A binder for this site on an Actinomycetes cyclase had to cover exposed nonpolar side chains, including methionines and prolines, while accommodating the arginines, lysine and glutamate scattered among them. Burying nonpolar surface generally favors association, but burying a charge without a partner is costly.

Target sequence: MIIARMAPADEHEVAAIFGSYDQTSMPHEIGVRSRSLFRFHELYVHLIEFDRPGPEAMKIAQSLPDFRRISEELRPYITAYDPNWQSPRDAMAQRFYHWTAAPEGVARPQAGGRR

The starting design was a 94-residue minibinder that met this surface with three strands, nearby loops and a helix.

Starting sequence: SPRSVSAELKEEDGSTVNFAAVLEDDGVFLSMFLVTKDGNVFAYLVVRVPPEYVPEARRLVLELAERPSEETVRKLLPLMFKIQGEEEEAKLAQ

Computed backbone of the complex, before any changes:
């Protein structure tokens, strides 16, 4: 989950940028299963699901030219939530509660990230 | 010349900084992401190094490619945050 700032007027352009790159082979090479973008006022939330462990997917992404290009194209629109952050740790969201309902008739627990 | 290099730094709280750098014909890209102690990916940053910082960034990236070093990464990370901060200030001035 990525949290940042985006002006409401920019949501169409941001969606178009992601849409163009989501038509390439890049999401498949990284292992993106789904992508959702949300806005609440100027709060931007990006939920991404991978078909592999997130760190593995992100290391692949870091090696791809198209991942760097989309990051550069998004830069005018997506800004840091805290403009004064001084370390990677200053941008961390902490999960302080987690609960999962037992699946009814579906008994396939996923590895990692749940419970 | 190397096209890319990566490194990991483990933080005291059990989290990991995952750093990567890419040298292209006319540019240097620096990127990082955090992995929490629970294995979650968080906080992603990519910067294109401005021309005034390219000589320093290129030297450090080549040093890192030749010999992996936590020391070298810890010089590159502040440069990334400086570049990011200058970009945010430029946006506010518009």
């Amino acid at each position: 989950m990525i949290i940042a700032r985006m002006a409401p007027a920019d949501e169409h352009e941001v969606a178009a940028i992601f849409g163009s790159y989501d038509q390439t082979s890049m999401p498949h090479e990284i292992g993106v299963r789904s992508r959702s973008l949300f806005r609440f006022h100027e709060l931007y939330v990006h939920l991404i699901e991978f078909d592999r462990p997130g760190p593995e997917a992100m290391k692949i992404a870091q090696s791809l030219p198209d991942f760097r290009r989309i990051s550069e194209e998004l830069r005018p629109y997506i800004t840091a939530y805290d403009p004064n952050w001084q370390s990677p740790r200053d941008a961390m969201a902490q999960r302080f509660y987690h609960w999962t309902a037992a699946p009814e008739g579906v008994a396939r627990p996923q590895a990692g990230g749940r419970r | 010349s190397p096209r890319s290099v990566s490194a990991e730094l483990k933080e005291e709280d059990g989290s990991t900084v995952n750093f990567a750098a890419v040298l292209e014909d006319d540019g240097v890209f620096l990127s990082m992401f955090l992995v929490t102690k629970d294995g979650n990916v968080f906080a992603y940053l990519v910067v294109r190094v401005p021309p005034e910082y390219v000589p320093e960034a290129r030297r450090l990236v080549l040093e890192l490619a030749e010999r992996p070093s936590e020391e070298t990464v810890r010089k590159l990370l502040p440069l990334m945050f400086k570049i990011q901060g200058e970009e945010e200030e430029a946006k506010l001035a518009q």

All structures and effects on binding described here were computed, and none was checked by experiment. Each variant was built on the best design so far and compared with it, and substitutions were carried forward only where stated.

## E8Q

Binder Glu8, on the first strand, formed a salt bridge with target Lys59. Removing its charge with E8Q was predicted to be harmless, though no improvement. Gln8 made no steady contact, suggesting that the bridge contributed little.

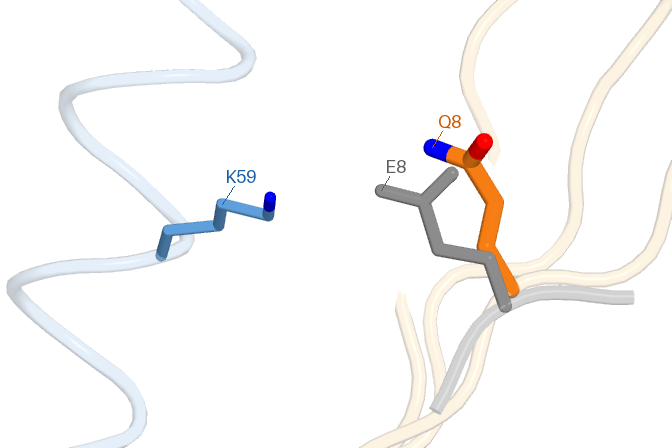
E8Q is shown with the old side chain in gray, the new one in orange and target Lys59 in blue. In every panel, a dashed line is a polar contact in that particular model; the description keeps to bonds found in a majority of the models.

## V17I

V17I added a carbon to a second-strand valine that rested on target Pro88. Predicted affinity stayed about level. Ile17 kept that contact, apparently gaining little from its size, and binder Arg48 picked up a salt bridge with target Glu72.

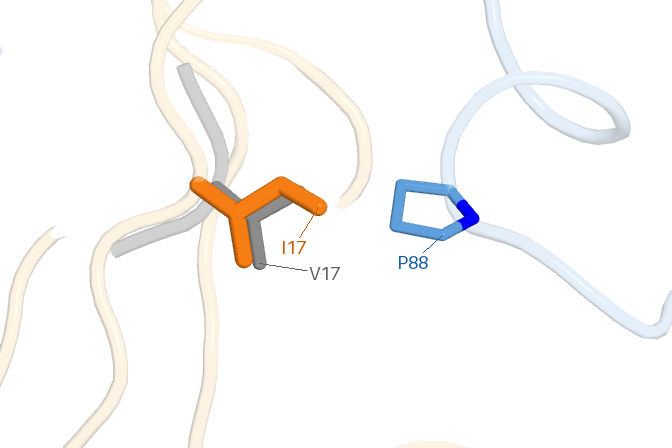
V17I is shown beside target Pro88.

## F29S

On the third strand, binder Phe29 lay against target Arg68 and Glu72. F29S removed the ring, and the variant scored alongside the starting design. Ser29 only grazed those residues, so packing on these flexible, charged side chains was probably worth little.

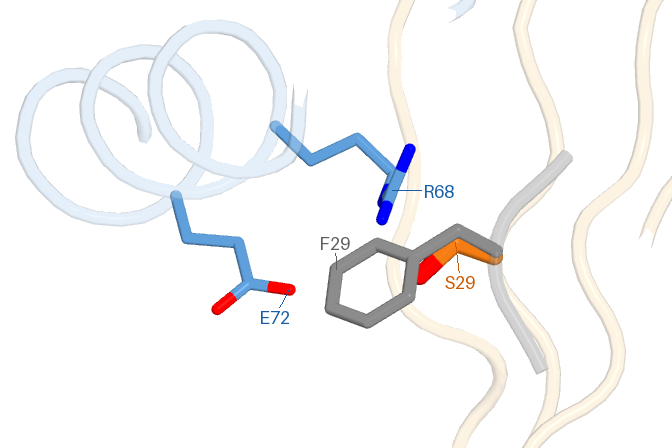
F29S is shown with target Arg68 and Glu72.

## F33T+N40Y

Binder Phe33, on the third strand, covered target Pro55, Met58, Lys59 and Gln62, while binder Asn40, on the fourth, had no steady partner. F33T+N40Y left predicted affinity essentially unchanged. Thr33 touched target Met58 and hydrogen-bonded to Gln62, Tyr40 reached target Arg95, and binder Asn18 met target Lys59. The new contacts may have offset the lost ring.

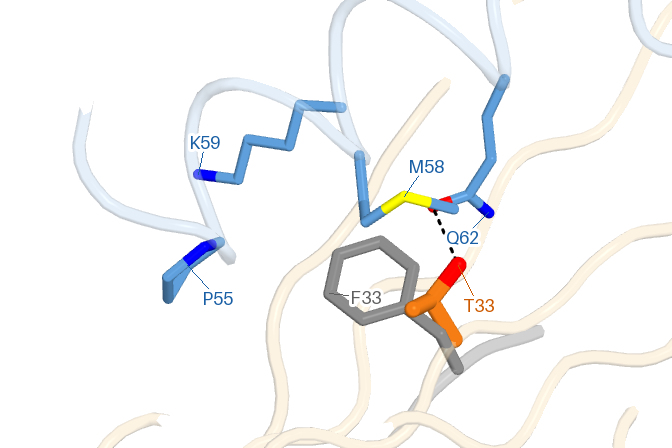
F33T is shown with target Pro55, Met58, Lys59 and Gln62.

## E88K

E88K reversed a charge on the binder's second helix, where Glu88 leaned on target Thr79. The substitution was predicted to be neutral. Lys88 lay against target Pro83 instead, and binder Arg48 again paired with target Glu72. The sign of the charge seemed unimportant here.

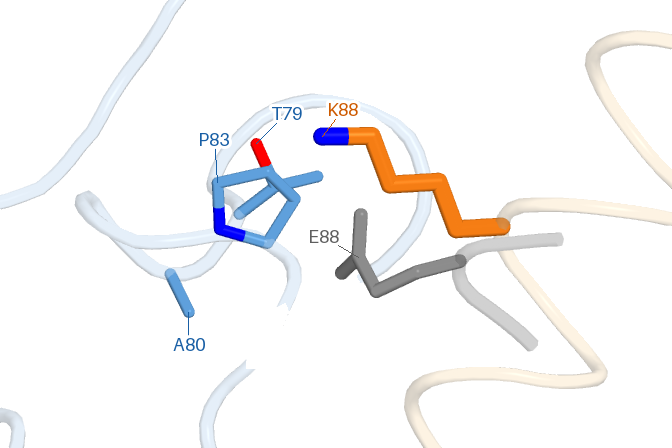
E88K is shown near target Thr79, Ala80 and Pro83.

## F33P

F33P put proline in place of the binder ring spanning target Pro55, Met58, Lys59 and Gln62. Predicted affinity fell steeply, and the complex could not be modeled reliably. Proline lacks a backbone amide hydrogen and restricts backbone angles, so it probably disrupted the third strand as well as removing packing.

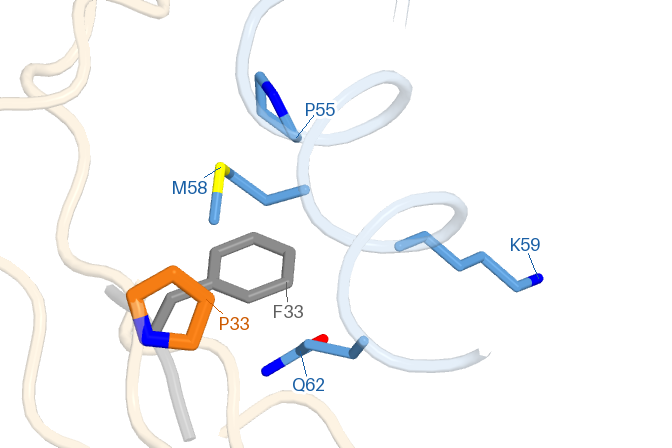
F33P is shown with target Pro55, Met58, Lys59 and Gln62.

## E88A+E89R

E88A+E89R replaced two glutamates on the binder's second helix: Glu88 touched target Thr79, and Glu89 had no lasting contact. The pair was expected to enhance affinity, and this became the best design so far.

Both new residues packed against target Pro83, and binder Arg89 hydrogen-bonded to that proline's backbone and to target Asn84. Binder Gln84 gained contact with target Ala80, while binder Leu45 left target Trp85. The helix may have fitted this target loop better, but neither substitution could be credited alone.

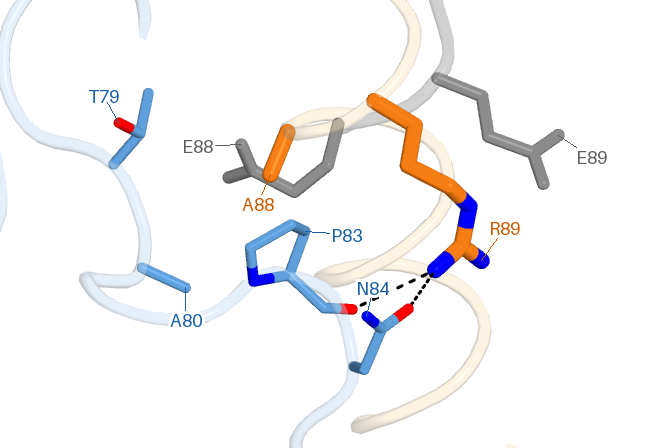
E88A+E89R is shown with target Thr79, Ala80, Pro83 and Asn84.

## F33W+V46Q

F33W+V46Q enlarged the ring over target Pro55, Met58, Lys59 and Gln62, and replaced a binder loop valine that touched target Ser71 and made a backbone hydrogen bond to Arg75. The variant scored below the best design so far. Trp33 retained only target Met58 and Gln62, while Gln46 touched target Ser71 and hydrogen-bonded to the backbone of Arg68. A poorly fitting indole or the cost of burying an amide could have been responsible.

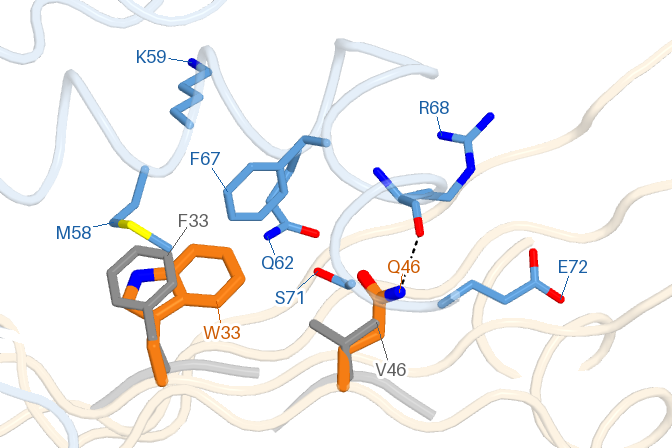
F33W+V46Q is shown with target residues including Met58, Gln62, Arg68 and Ser71.

## V47L+F81W

Binder Val47, in a loop, only brushed target Arg75, whereas Phe81 on the binder's second helix lay along target Trp85, Gln86, Ser87 and Pro88. V47L+F81W made no appreciable difference to predicted affinity. Leu47 remained peripheral, and Trp81 added target Ala91 to the existing contacts, suggesting room for a larger ring but little need for it.

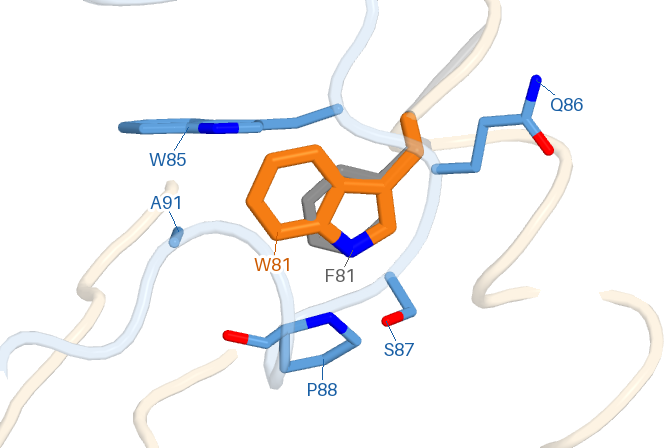
F81W is shown with target Trp85, Gln86, Ser87, Pro88 and Ala91.

## F33T

This time F33T came alone, removing the ring that covered target Pro55, Met58, Lys59 and Gln62. It was predicted to be harmful. Thr33 kept target Met58 and Gln62, hydrogen-bonding to the latter. Binder Asn18 reached target Lys59, but binder Phe42 lost target Ala93. Threonine probably covered too little of the patch. Tyr40 might have compensated earlier, although the two backgrounds also differed.

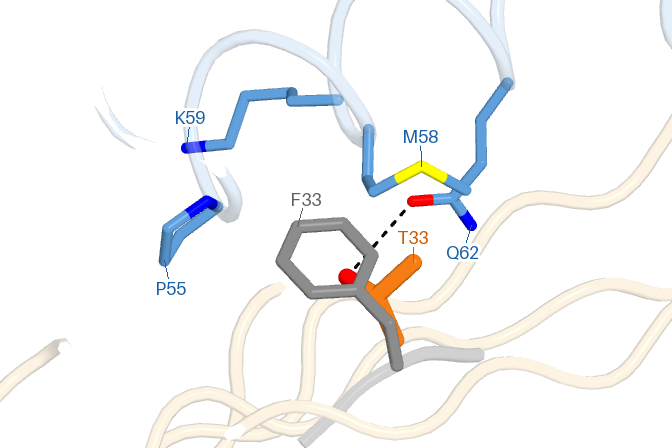
F33T is shown beside target Pro55, Met58, Lys59 and Gln62.

## D13E

D13E lengthened a binder loop aspartate that packed against target Arg89 and formed a salt bridge with it. Predicted affinity held steady. Glu13 had no persistent partner, so this ion pair also looked dispensable, perhaps because water competed for both charges.

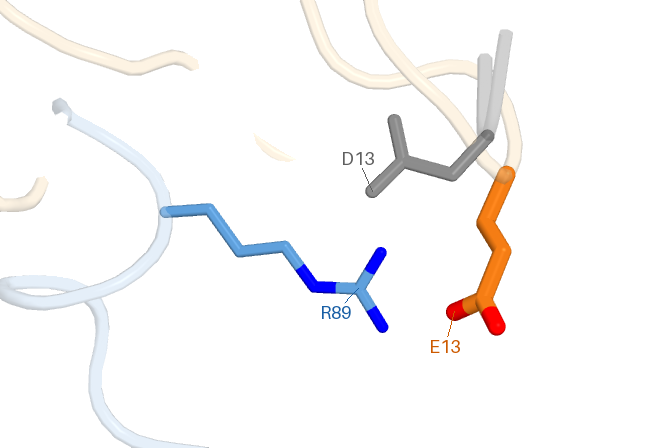
D13E is shown with target Arg89.

## V46P

Binder Val46 touched target Ser71 and made a backbone hydrogen bond to target Arg75. With V46P, predicted affinity rose, and the substitution was carried forward.

Pro46 gave up that bond and nestled against target Phe67 and Ser71, which binder Phe29 now reached too. Binder Val41 gained a backbone-to-backbone hydrogen bond with target Met1 but left Met58. Binder Asp13 lost its bridge to target Arg89, and binder Leu34 loosened from target Met92. Unlike in the strand, proline may have held this loop in a useful shape.

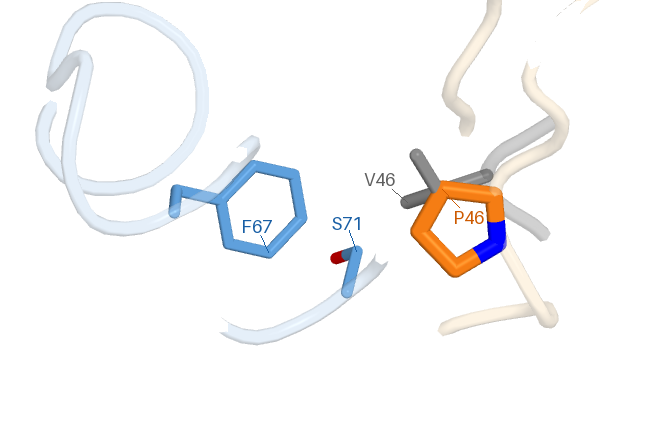
V46P is shown with target Phe67 and Ser71.

## R89E

R89E restored glutamate where binder Arg89 packed against target Pro83 and hydrogen-bonded to its backbone and to Asn84. The reversal was predicted to be harmless but offered no gain. Glu89 kept only the packing, while binder Asp13 regained its bridge to target Arg89. The hydrogen bonds thus seemed optional, hinting that Ala88 mattered more in the earlier pair.

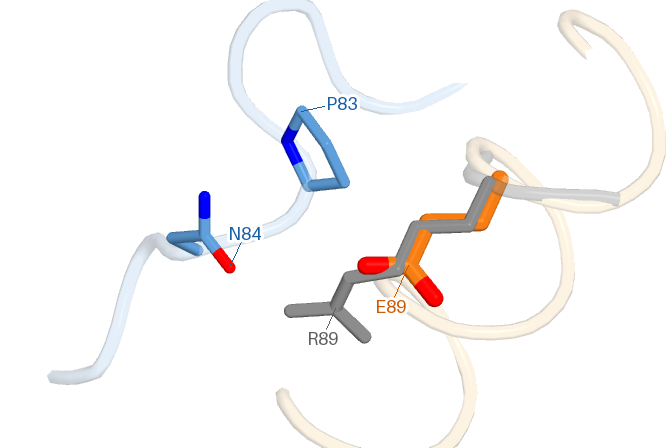
R89E is shown with target Pro83 and Asn84.

## E87K

Glu87, on the binder's second helix, formed a salt bridge with target Arg75. Reversing its charge with E87K was expected to reduce affinity. Lys87 lay against target Thr79 instead. Binder Asp13 and Leu34 recovered their contacts with target Arg89 and Met92, but these apparently could not make up for replacing an attraction with two like charges.

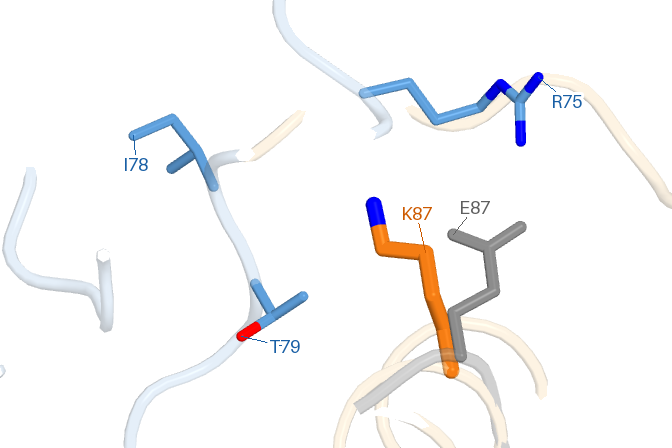
E87K is shown with target Arg75, Ile78 and Thr79.

## F29W

F29W enlarged a binder ring that by now touched target Phe67, Arg68 and Ser71. The variant scored about level with the best design so far. Trp29 lay on target Arg68 and Glu72. Elsewhere, gains such as binder Ala43 meeting target Met58 may have balanced losses such as binder Leu45 leaving target Ala4 and Thr79. As with serine, the position appeared permissive.

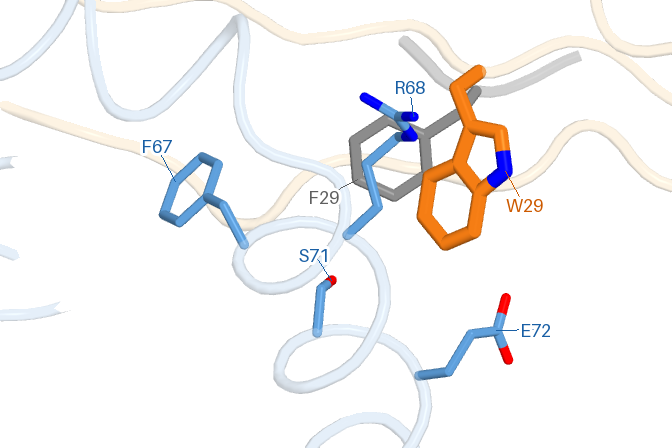
F29W is shown with target Phe67, Arg68, Ser71 and Glu72.

## M32Q+E87D

M32Q+E87D put an amide where binder Met32, on the third strand, touched target Pro88, and shortened the acid paired with target Arg75. The variant scored far below the best design so far. No reliable bound arrangement emerged, so contacts could not explain the drop. Lost nonpolar packing, an acid with too little reach, or both were plausible.

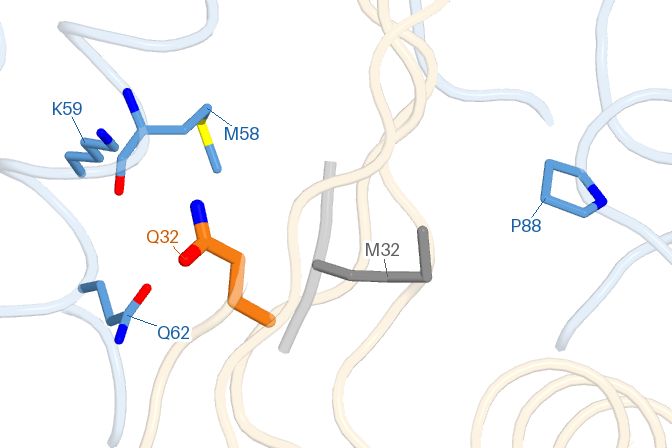
M32Q is shown with target Met58, Lys59, Gln62 and Pro88.

## L45W+R89Y

Binder Leu45, in a loop, sat against target Ala4, Ile78 and Thr79, while binder Arg89 engaged target Pro83 and Asn84. L45W+R89Y was predicted to be harmful. Trp45 merely skimmed target Ile78, whereas Tyr89 still touched target Pro83 and hydrogen-bonded to Asn84. Binder Lys91 gained a bridge to target Asp10, and binder Leu92 left target Arg5. Since binder position 89 had tolerated glutamate, an oversized Trp45 was the likelier cause, though it was not tried alone.

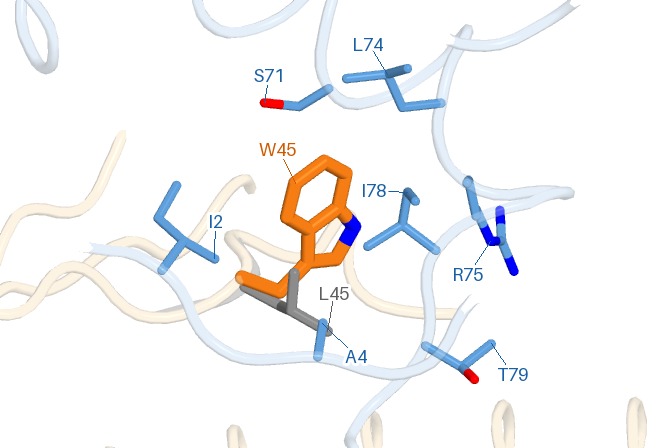
L45W is shown with target residues including Ala4, Ile78 and Thr79.

## L34T

On the third strand, binder Leu34 now made only glancing contact with target Pro88 and Met92. L34T was predicted to be helpful and was kept. Thr34 settled against target Met92, binder Val17 and Phe42 packed against target Pro88 and Ile3 respectively, and binder Asp13 again bridged to target Arg89. Threonine is smaller and its beta branching suits strands, so it may have let the sheet sit closer.

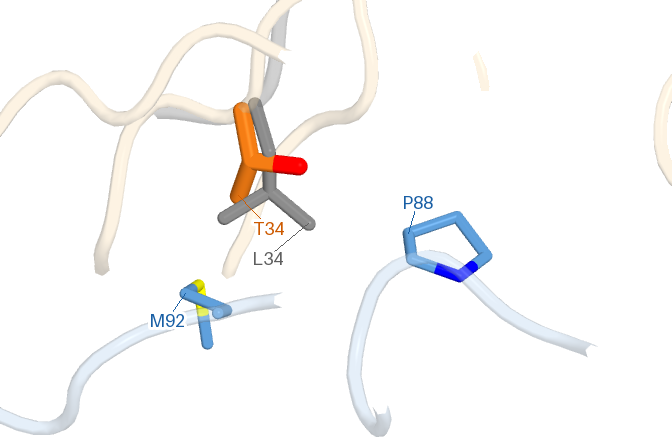
L34T is shown with target Pro88 and Met92.

## What the predictions favored

The best design overall combined L34T+V46P+E88A+E89R. It scored far above the start, and its interface was modeled with confidence.

Final sequence: SPRSVSAELKEEDGSTVNFAAVLEDDGVFLSMFTVTKDGNVFAYLPVRVPPEYVPEARRLVLELAERPSEETVRKLLPLMFKIQGEEARAKLAQ

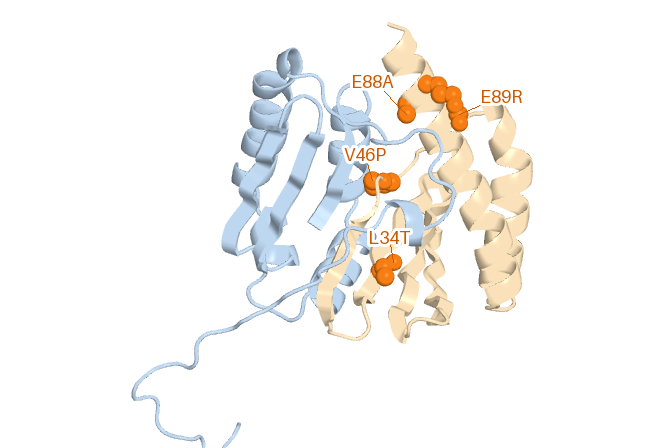
The whole final complex is shown with the target in pale blue, the binder in pale orange and the side chains changed by L34T+V46P+E88A+E89R as orange spheres.

The predictions favored closely fitted side chains over added bulk. On the binder, that meant phenylalanine at 33 across the target helix around Met58, compact threonine at 34 against target Met92, and proline at 46 against target Phe67 and Ser71. The binder's second helix did best with glutamate at 87 opposite target Arg75, and probably with a small residue at 88 beside target Pro83.

In the final model, binder Val41 and Ala43 also made backbone hydrogen bonds with target Met1, while binder Met32, Phe42, Tyr44, Leu45 and Phe81 supplied nonpolar packing, although no variant isolated their contributions. Binder positions 8, 13, 17, 29 and 89 tolerated the single substitutions tried.

The predictions argued against proline in the strand at binder position 33, threonine there on its own, and a positive charge at 87. F33W+V46Q, M32Q+E87D and L45W+R89Y were disfavored as pairs, suggesting caution about making fitted nonpolar residues bulkier or more polar, or shortening the acid that faced target Arg75.